# Side-chain changes in a minibinder for an actinomycete NAD(P)H-binding protein

This site on an NAD(P)H-binding protein from Actinomycetes poses a mixed chemical problem. A binder must cover nonpolar helical side chains, accommodate nearby arginines and lysines, and meet the polar backbone of glycine-rich loops.

Target sequence: MKIIVFGATGGVGGHVVRQALDAGHRVTAVVRDPSRFDQRHPSLSVLTVPDLSALPDLEACDAVLSGVGPRGRKDGPVASTAVRGILRAMAAADIRRLVAVSAAPVGPVPEDETFLNRRLLLPFIGAVLRDVYADLTAMEQAMRDSGVEWTAVRPPKLVDKPVTREYRSVVGGNPRGGYSISRADTAHAMLAALDDAATVRQAVGVAY

Starting binder, 66 residues: DPVDLDITEDLTDLQLLDALRDAFEDFADEADGDLRRDLEALLYVVDYADDRQEVFDDLVVGWYNI

Structure prediction before any mutation:
């Protein structure tokens, strides 16, 4: 496939680029600062865009994958702002498939969620990151309203570990007791969604 | 009962860690067995950390830094 990756310098986005190239896809990586992006591959092109609110016309491609998120918890509405620009550019280029990273706290608490997660962890994280999750909720709503074939991948706490391909997935919910997943396995789930029609217009919770 | 965290909008990172620490202590006072032991271990980490900003970052950053 030909895919365009936003947030390519981020942890998840960088893994998406690497894994997509290894799978034989052609990739355009969109970056703000190309000096921070050091991947090289014959099937990789780099597009420099300083401001996602003013995207140039996109080339025809099969899908867009986005790993755009804030660097700090008080950075303002980074995710929803980026996805609105991406969606506008997709509409202009007639691109219909979008996979974006969201977060587990945007989704429902599982009915059988563990006591510690339900009573302490999720309330604490939700309070501390209230604005981040409000932004991700707005991002998901923008994707729903756009009419594109969207998927929102919702990880809990992200860690840096090698890809394992061994994680749980729940379409329309979150895995019970899901505390963490690696950025590499999150990227794997994003790419796997491209081949899974059940994920179209769905959120997918992922966790170990 | 759920911890009241509605006071967090204007708090610094370390004030939020203090609020979490206080909630862990309150919850540990009501808990027993393995849950109490786990909460008391978390309290020890918060109370005796050399760098409390690093404890906050370890607890929180992975939840938003993609």
């Amino acid at each position: 496939m030909k895919i365009i990756v936003f947030g390519a310098t981020g942890g998840v986005g960088g893994h998406v680029v690497r894994q997509a190239l290894d799978a034989g896809h052609r990739v355009t990586a969109v970056v703000r600062d190309p000096s921070r992006f050091d991947q090289r591959h014959p099937s990789l092109s780099v597009l420099t865009v300083p401001d996602l609110s003013a995207l140039p016309d996109l080339e025809a491609c099969d899908a867009v994958l986005s790993g755009v998120g804030p660097r700090g918890r008080k950075d303002g509405p980074v995710a929803s702002t980026a996805v609105r620009g991406i969606l506008r550019a997709m509409a202009a280029a007639d691109i219909r498939r979008l996979v974006a990273v969201s977060a587990a706290p945007v989704g429902p608490v599982p009915e059988d969620e563990t006591f510690l997660n339900r009573r302490l962890l999720l309330p604490f994280i939700g309070a501390v990151l209230r604005d981040v999750y409000a932004d991700l909720t707005a991002m998901e709503q923008a994707m729903r309203d756009s009419g594109v074939e969207w998927t929102a991948v919702r990880p809990p706490k992200l860690v840096d570990k090698p890809v394992t391909r061994e994680y749980r997935s729940v379409v329309g919910g979150n895995p019970r007791g899901g505390y963490s997943i690696s950025r590499a396995d999150t990227a794997h789930a994003m790419l796997a969604a491209l081949d899974d029609a059940a994920t179209v217009r769905q959120a997918v919770g992922v966790a170990y | 009962d759920p911890v009241d965290l509605d006071i967090t909008e204007d708090l610094t990172d370390l004030q939020l860690l203090d609020a979490l620490r206080d909630a862990f202590e309150d919850f540990a006072d009501e808990a027993d067995g393995d849950l109490r032991r786990d909460l008391e271990a978390l309290l020890y980490v918060v109370d005796y950390a050399d760098d409390r900003q690093e404890v906050f970052d370890d607890l929180v950053v992975g939840w938003y830094n993609i």

All structures were computed, and each reported effect rests on a model's assessment of the predicted interface, not on a measurement. Each variant was made from and compared with the parent sequence, the best binder up to that point.

## p.Tyr64Leu

Replacing Tyr64 in binder helix 3 with leucine left predicted affinity about the same. Leucine still lay against target Arg71, Leu129 and Val132 but no longer reached Gly72 or Arg73. Neighbouring contacts shifted, including a new hydrogen bond from binder Asn65 to the backbone of target Val101, so gains may have offset losses. Tyrosine was retained.

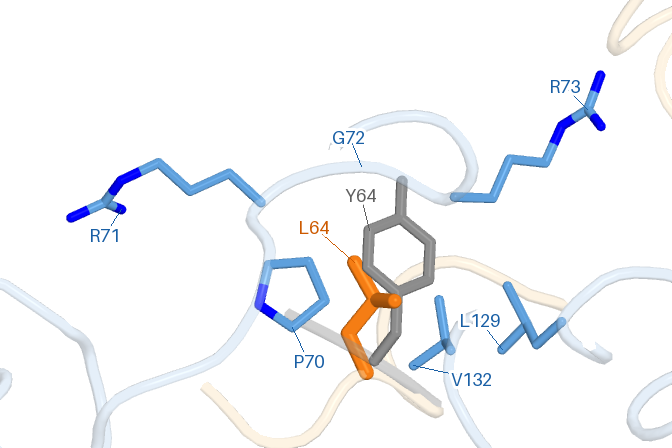
p.Tyr64Leu near target Arg71, Leu129 and Val132, with the old side chain gray, the new one orange and target residues blue. The close-ups each come from a single predicted structure, whose polar contacts are dashed; the description keeps to bonds found in a majority of the models.

## p.Asp6Pro

Proline in place of the binder's loop residue Asp6 had little effect on predicted affinity. Neither residue made lasting contact with the target. Binder Pro2 gained packing on target Pro123, and binder Val3 paired its backbone with that of target Arg119, without evident benefit. The change was dropped.

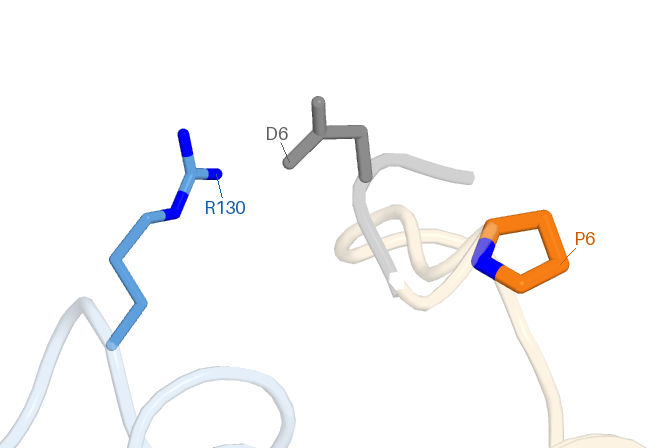
p.Asp6Pro, shown with target Arg130.

## p.Leu35Arg

The variant with arginine for Leu35, in binder helix 2, was predicted to bind about as tightly as the parent sequence. Both side chains rested on target Phe115, suggesting that arginine's aliphatic stem could stand in for leucine. Leu35 stayed.

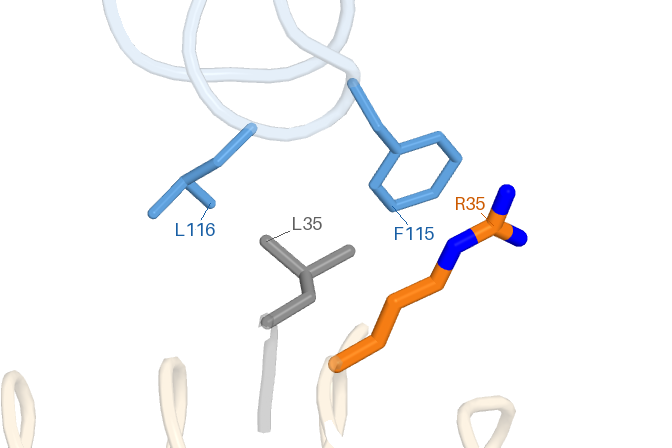
p.Leu35Arg beside target Phe115 and Leu116.

## p.Ile66Phe

Changing the binder's terminal Ile66 to phenylalanine was not expected to alter affinity appreciably. The ring traded packing on target Val12 and Gly67 for Val68, Gly69, Ser102 and Leu136. Its backbone kept hydrogen bonds to target Gly11, Val12 and Arg183, which may matter more here than side-chain shape. Isoleucine remained.

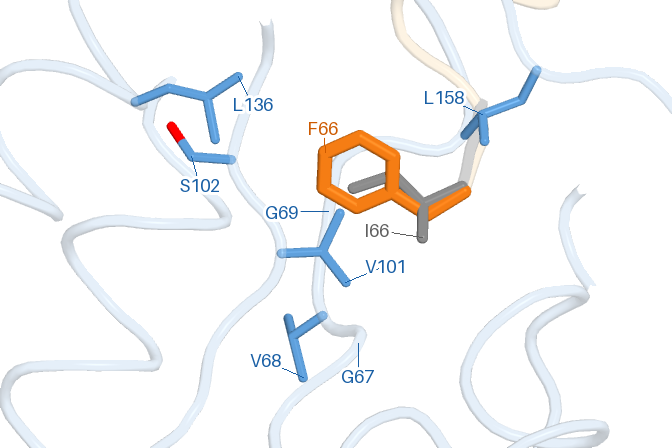
p.Ile66Phe among target Gly67, Val68, Val101, Leu136 and Leu158.

## p.Asn65Met

With methionine replacing Asn65 in the binder's tail, predicted affinity held steady. Methionine added packing against target Arg71, while the hydrogen bond to target Arg183 survived, as it came from the binder backbone. The change was not carried forward.

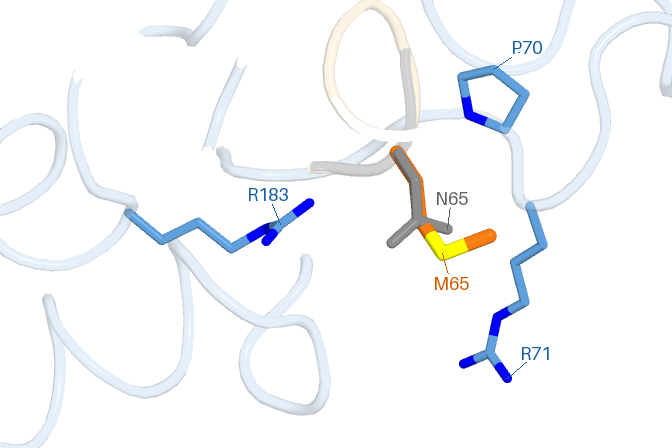
p.Asn65Met with target Pro70, Arg71 and Arg183.

## p.Tyr64Asp

Substituting aspartate for binder Tyr64 made no clear difference to predicted affinity. The shorter residue lost packing on target Arg71, Arg73 and Val132, but still touched Leu129 and Gly72 and formed a backbone hydrogen bond with the latter. Together with the leucine variant, this suggested that the ring was dispensable. The parent sequence stood.

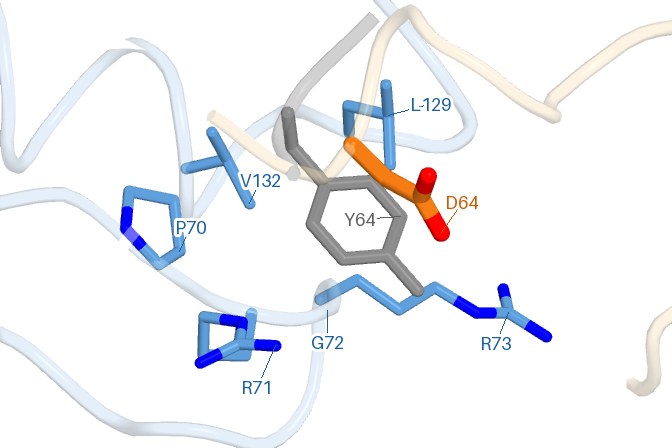
p.Tyr64Asp near target Arg71, Gly72, Arg73 and Leu129.

## p.Leu5Phe

Exchanging Leu5, in the binder's N-terminal loop, for phenylalanine greatly increased predicted affinity. Leucine had touched only target Phe124, whereas the ring covered Pro123 as well. Aromatic faces pack well against both proline and other aromatic rings, a plausible source of the gain.

Binder Leu16 also reached target Phe124, while binder Pro2 and Val3 engaged target Pro123 and Arg119, respectively. Those N-terminal contacts had appeared with p.Asp6Pro too, so they seemed insufficient alone. Phe5 entered the parent sequence.

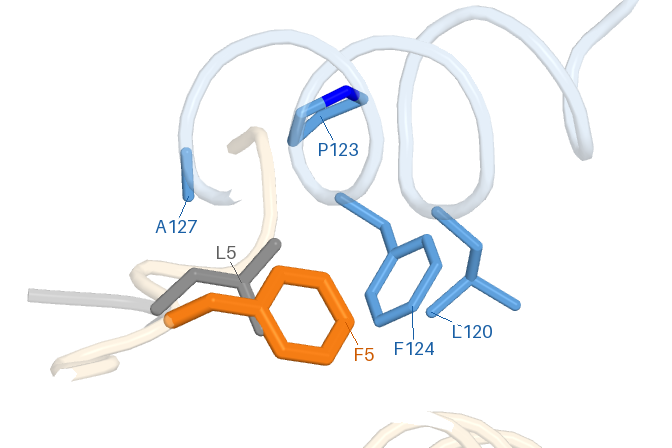
p.Leu5Phe beside target Leu120, Pro123, Phe124 and Ala127.

## p.Val60Ala

Alanine in place of Val60, in binder helix 3, was expected to reduce affinity. Valine had packed against target Leu129, but alanine only grazed that residue and Ile125. The smaller side chain probably left this nonpolar patch underfilled, despite new hydrogen bonds elsewhere to target Arg71 and Arg73. Valine was kept.

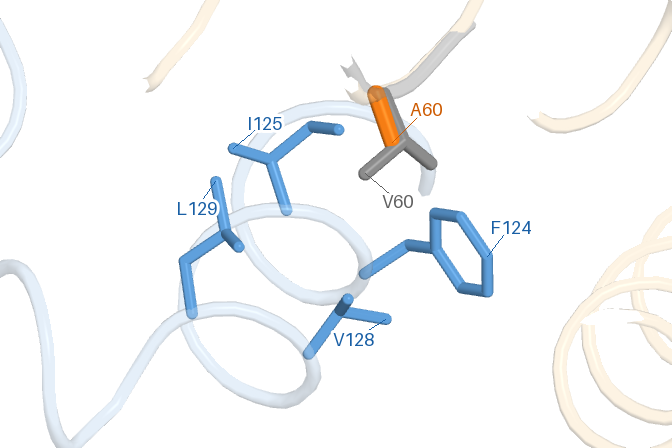
p.Val60Ala with target Ile125, Val128 and Leu129.

## p.Trp63Asp

When Trp63 in binder helix 3 became aspartate, predicted affinity barely moved. Contacts with target Pro105, Leu122, Tyr133, Pro156 and Tyr179 disappeared. Aspartate stayed against target Ile125 and Lys157 and hydrogen bonded to the lysine's backbone. New packing elsewhere on target Leu116 and Leu121 may have compensated, though the contacts did not fully explain this tolerance. Tryptophan stayed.

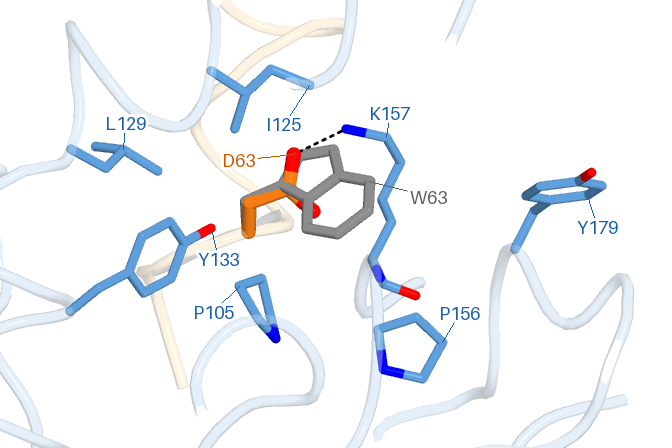
p.Trp63Asp among target Pro105, Ile125, Tyr133 and Lys157.

## p.Asn65Asp

Converting binder Asn65 to aspartate gave essentially the same predicted affinity. Its backbone hydrogen bond to target Arg183 persisted, and the added charge formed no salt bridge. As with methionine, side-chain identity appeared to matter little. Asparagine was retained.

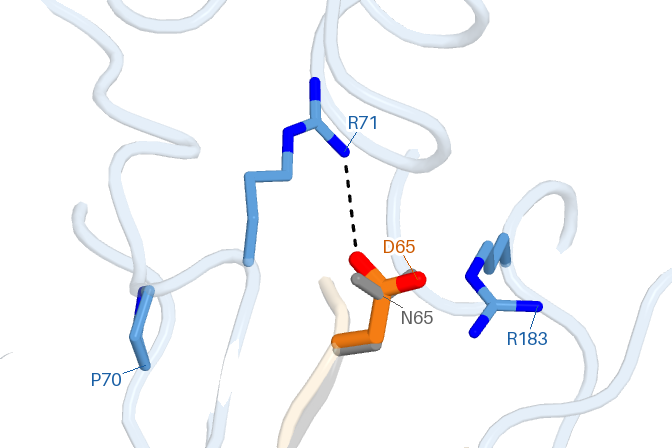
p.Asn65Asp near target Pro70, Arg71 and Arg183.

## p.Phe24Ala

The variant with alanine for Phe24, in binder helix 1, was predicted to bind more tightly. The ring had leaned on target Leu120, which alanine scarcely reached, and binder Leu20 now packed there. Binder Tyr64 and Asn65 gained contacts with target Arg71, while binder Val3 and Leu16 lost theirs with target Leu120 and Phe124, respectively. Removing bulk may have let the helix settle more favorably. Ala24 joined Phe5 in the parent sequence.

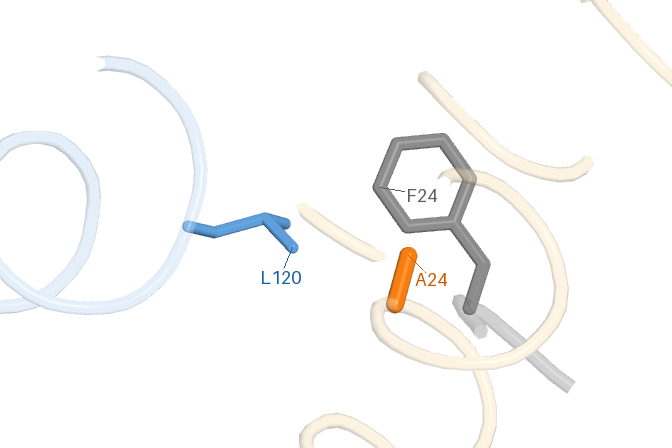
p.Phe24Ala beside target Leu120.

## p.Trp63Met

Methionine at binder Trp63 left predicted affinity roughly level. The flexible side chain preserved packing on target Pro105, Ile125, Pro156 and Lys157 but missed Leu122 and Tyr179, and the backbone still bonded to target Tyr133. Like aspartate, it suggested that the large indole was not essential. The change was set aside.

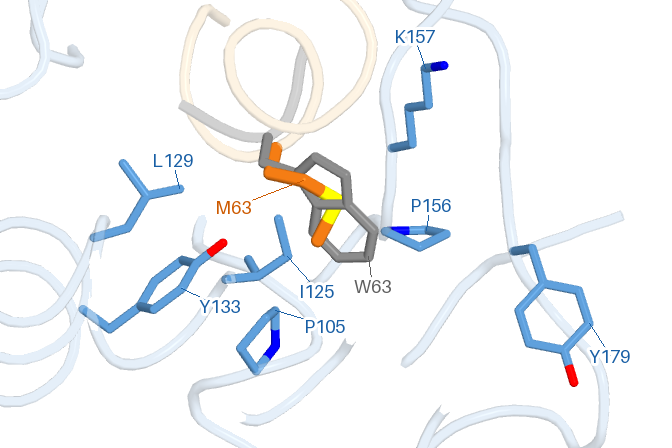
p.Trp63Met among target Pro105, Ile125, Pro156 and Lys157.

## p.Leu42Gly

Replacing Leu42 in binder helix 2 with glycine decreased predicted affinity. Leucine had only brushed target Leu120, and glycine made no persistent contact. So small a direct loss pointed to an indirect cause: glycine favors helices poorly and may have loosened the binder's core. Binder Phe56 also lost packing on target Phe124, as did binder Tyr64 on target Arg71. Leucine remained.

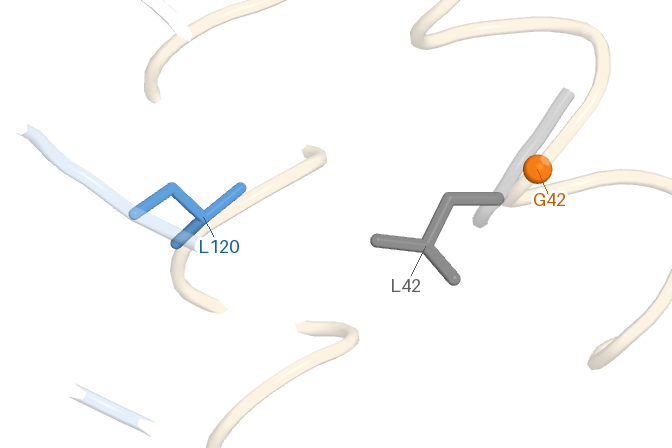
p.Leu42Gly, shown with target Leu120.

## p.Phe27Leu

Leucine in place of Phe27, in binder helix 1, was expected to enhance affinity. It kept the packing on target Arg119 and Leu120 and gave up Phe115. Binder Leu16 regained target Phe124 as binder Phe56 left it, and binder Val60 lost target Val128. The contacts offered no clear explanation, though a smaller side chain may have fitted this helix better against the target. Leu27 was carried forward.

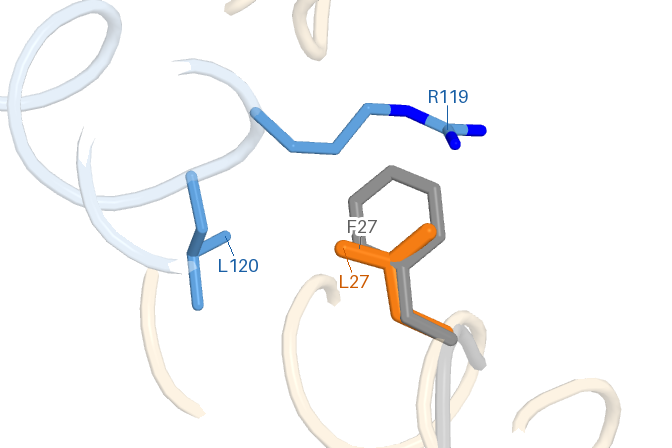
p.Phe27Leu near target Arg119 and Leu120, with the old binder laid onto the new pose.

## p.Pro2Asp

With aspartate replacing Pro2 in its N-terminal loop, the binder was predicted to bind more weakly. Aspartate still touched target Pro123 and added Arg118, while binder Val3 gained packing on target Arg119. Lost contacts therefore did not account for the decrease. Proline's rigid, nonpolar ring may have suited this position better, and it was kept.

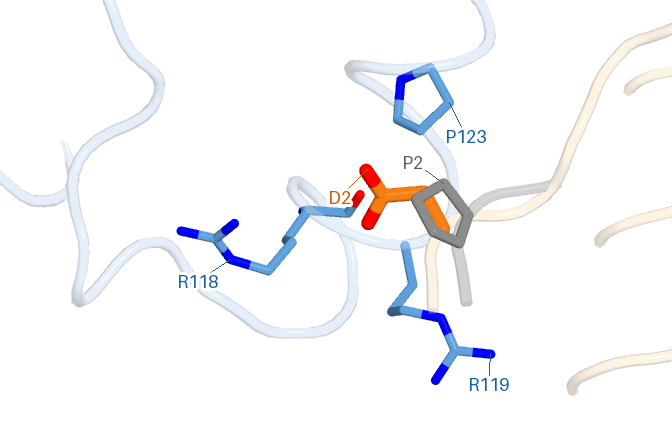
p.Pro2Asp beside target Arg118, Arg119 and Pro123.

## The resulting design and what the predictions favor

The best design combined p.Leu5Phe, p.Phe24Ala and p.Phe27Leu. It was predicted to bind far more tightly than the starting binder, and its interface was modelled with confidence.

Final binder sequence: DPVDFDITEDLTDLQLLDALRDAAEDLADEADGDLRRDLEALLYVVDYADDRQEVFDDLVVGWYNI

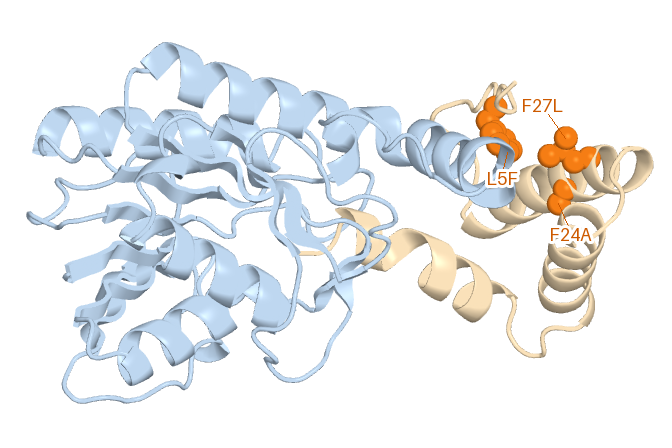
The final complex, with the target pale blue, the binder pale orange and side chains that differ from the start as orange spheres.

The predictions favor well-fitted nonpolar coverage of the target's helical surface from Phe115 to Leu129. Binder position 5 does better with an aromatic ring against target Pro123 and Phe124. Near target Leu120, less bulk is preferred, with alanine at binder position 24 and leucine at 27. Binder Leu16 and Leu20 complete this face, although neither was varied, and binder position 60 favors valine over alanine against target Leu129.

Around that patch, binder Asp13 forms a salt bridge with target Arg73, and the backbones of binder Val3, Asp58, Gly62, Trp63, Asn65 and Ile66 supply hydrogen bonds. Binder positions 63 to 66 tolerated every substitution tried, so their backbone placement may count for more than their side chains. The predictions argue against shrinking binder Val60, putting glycine at helical position 42, or exchanging Pro2 for aspartate, and additional contacts alone did not reliably raise predicted affinity.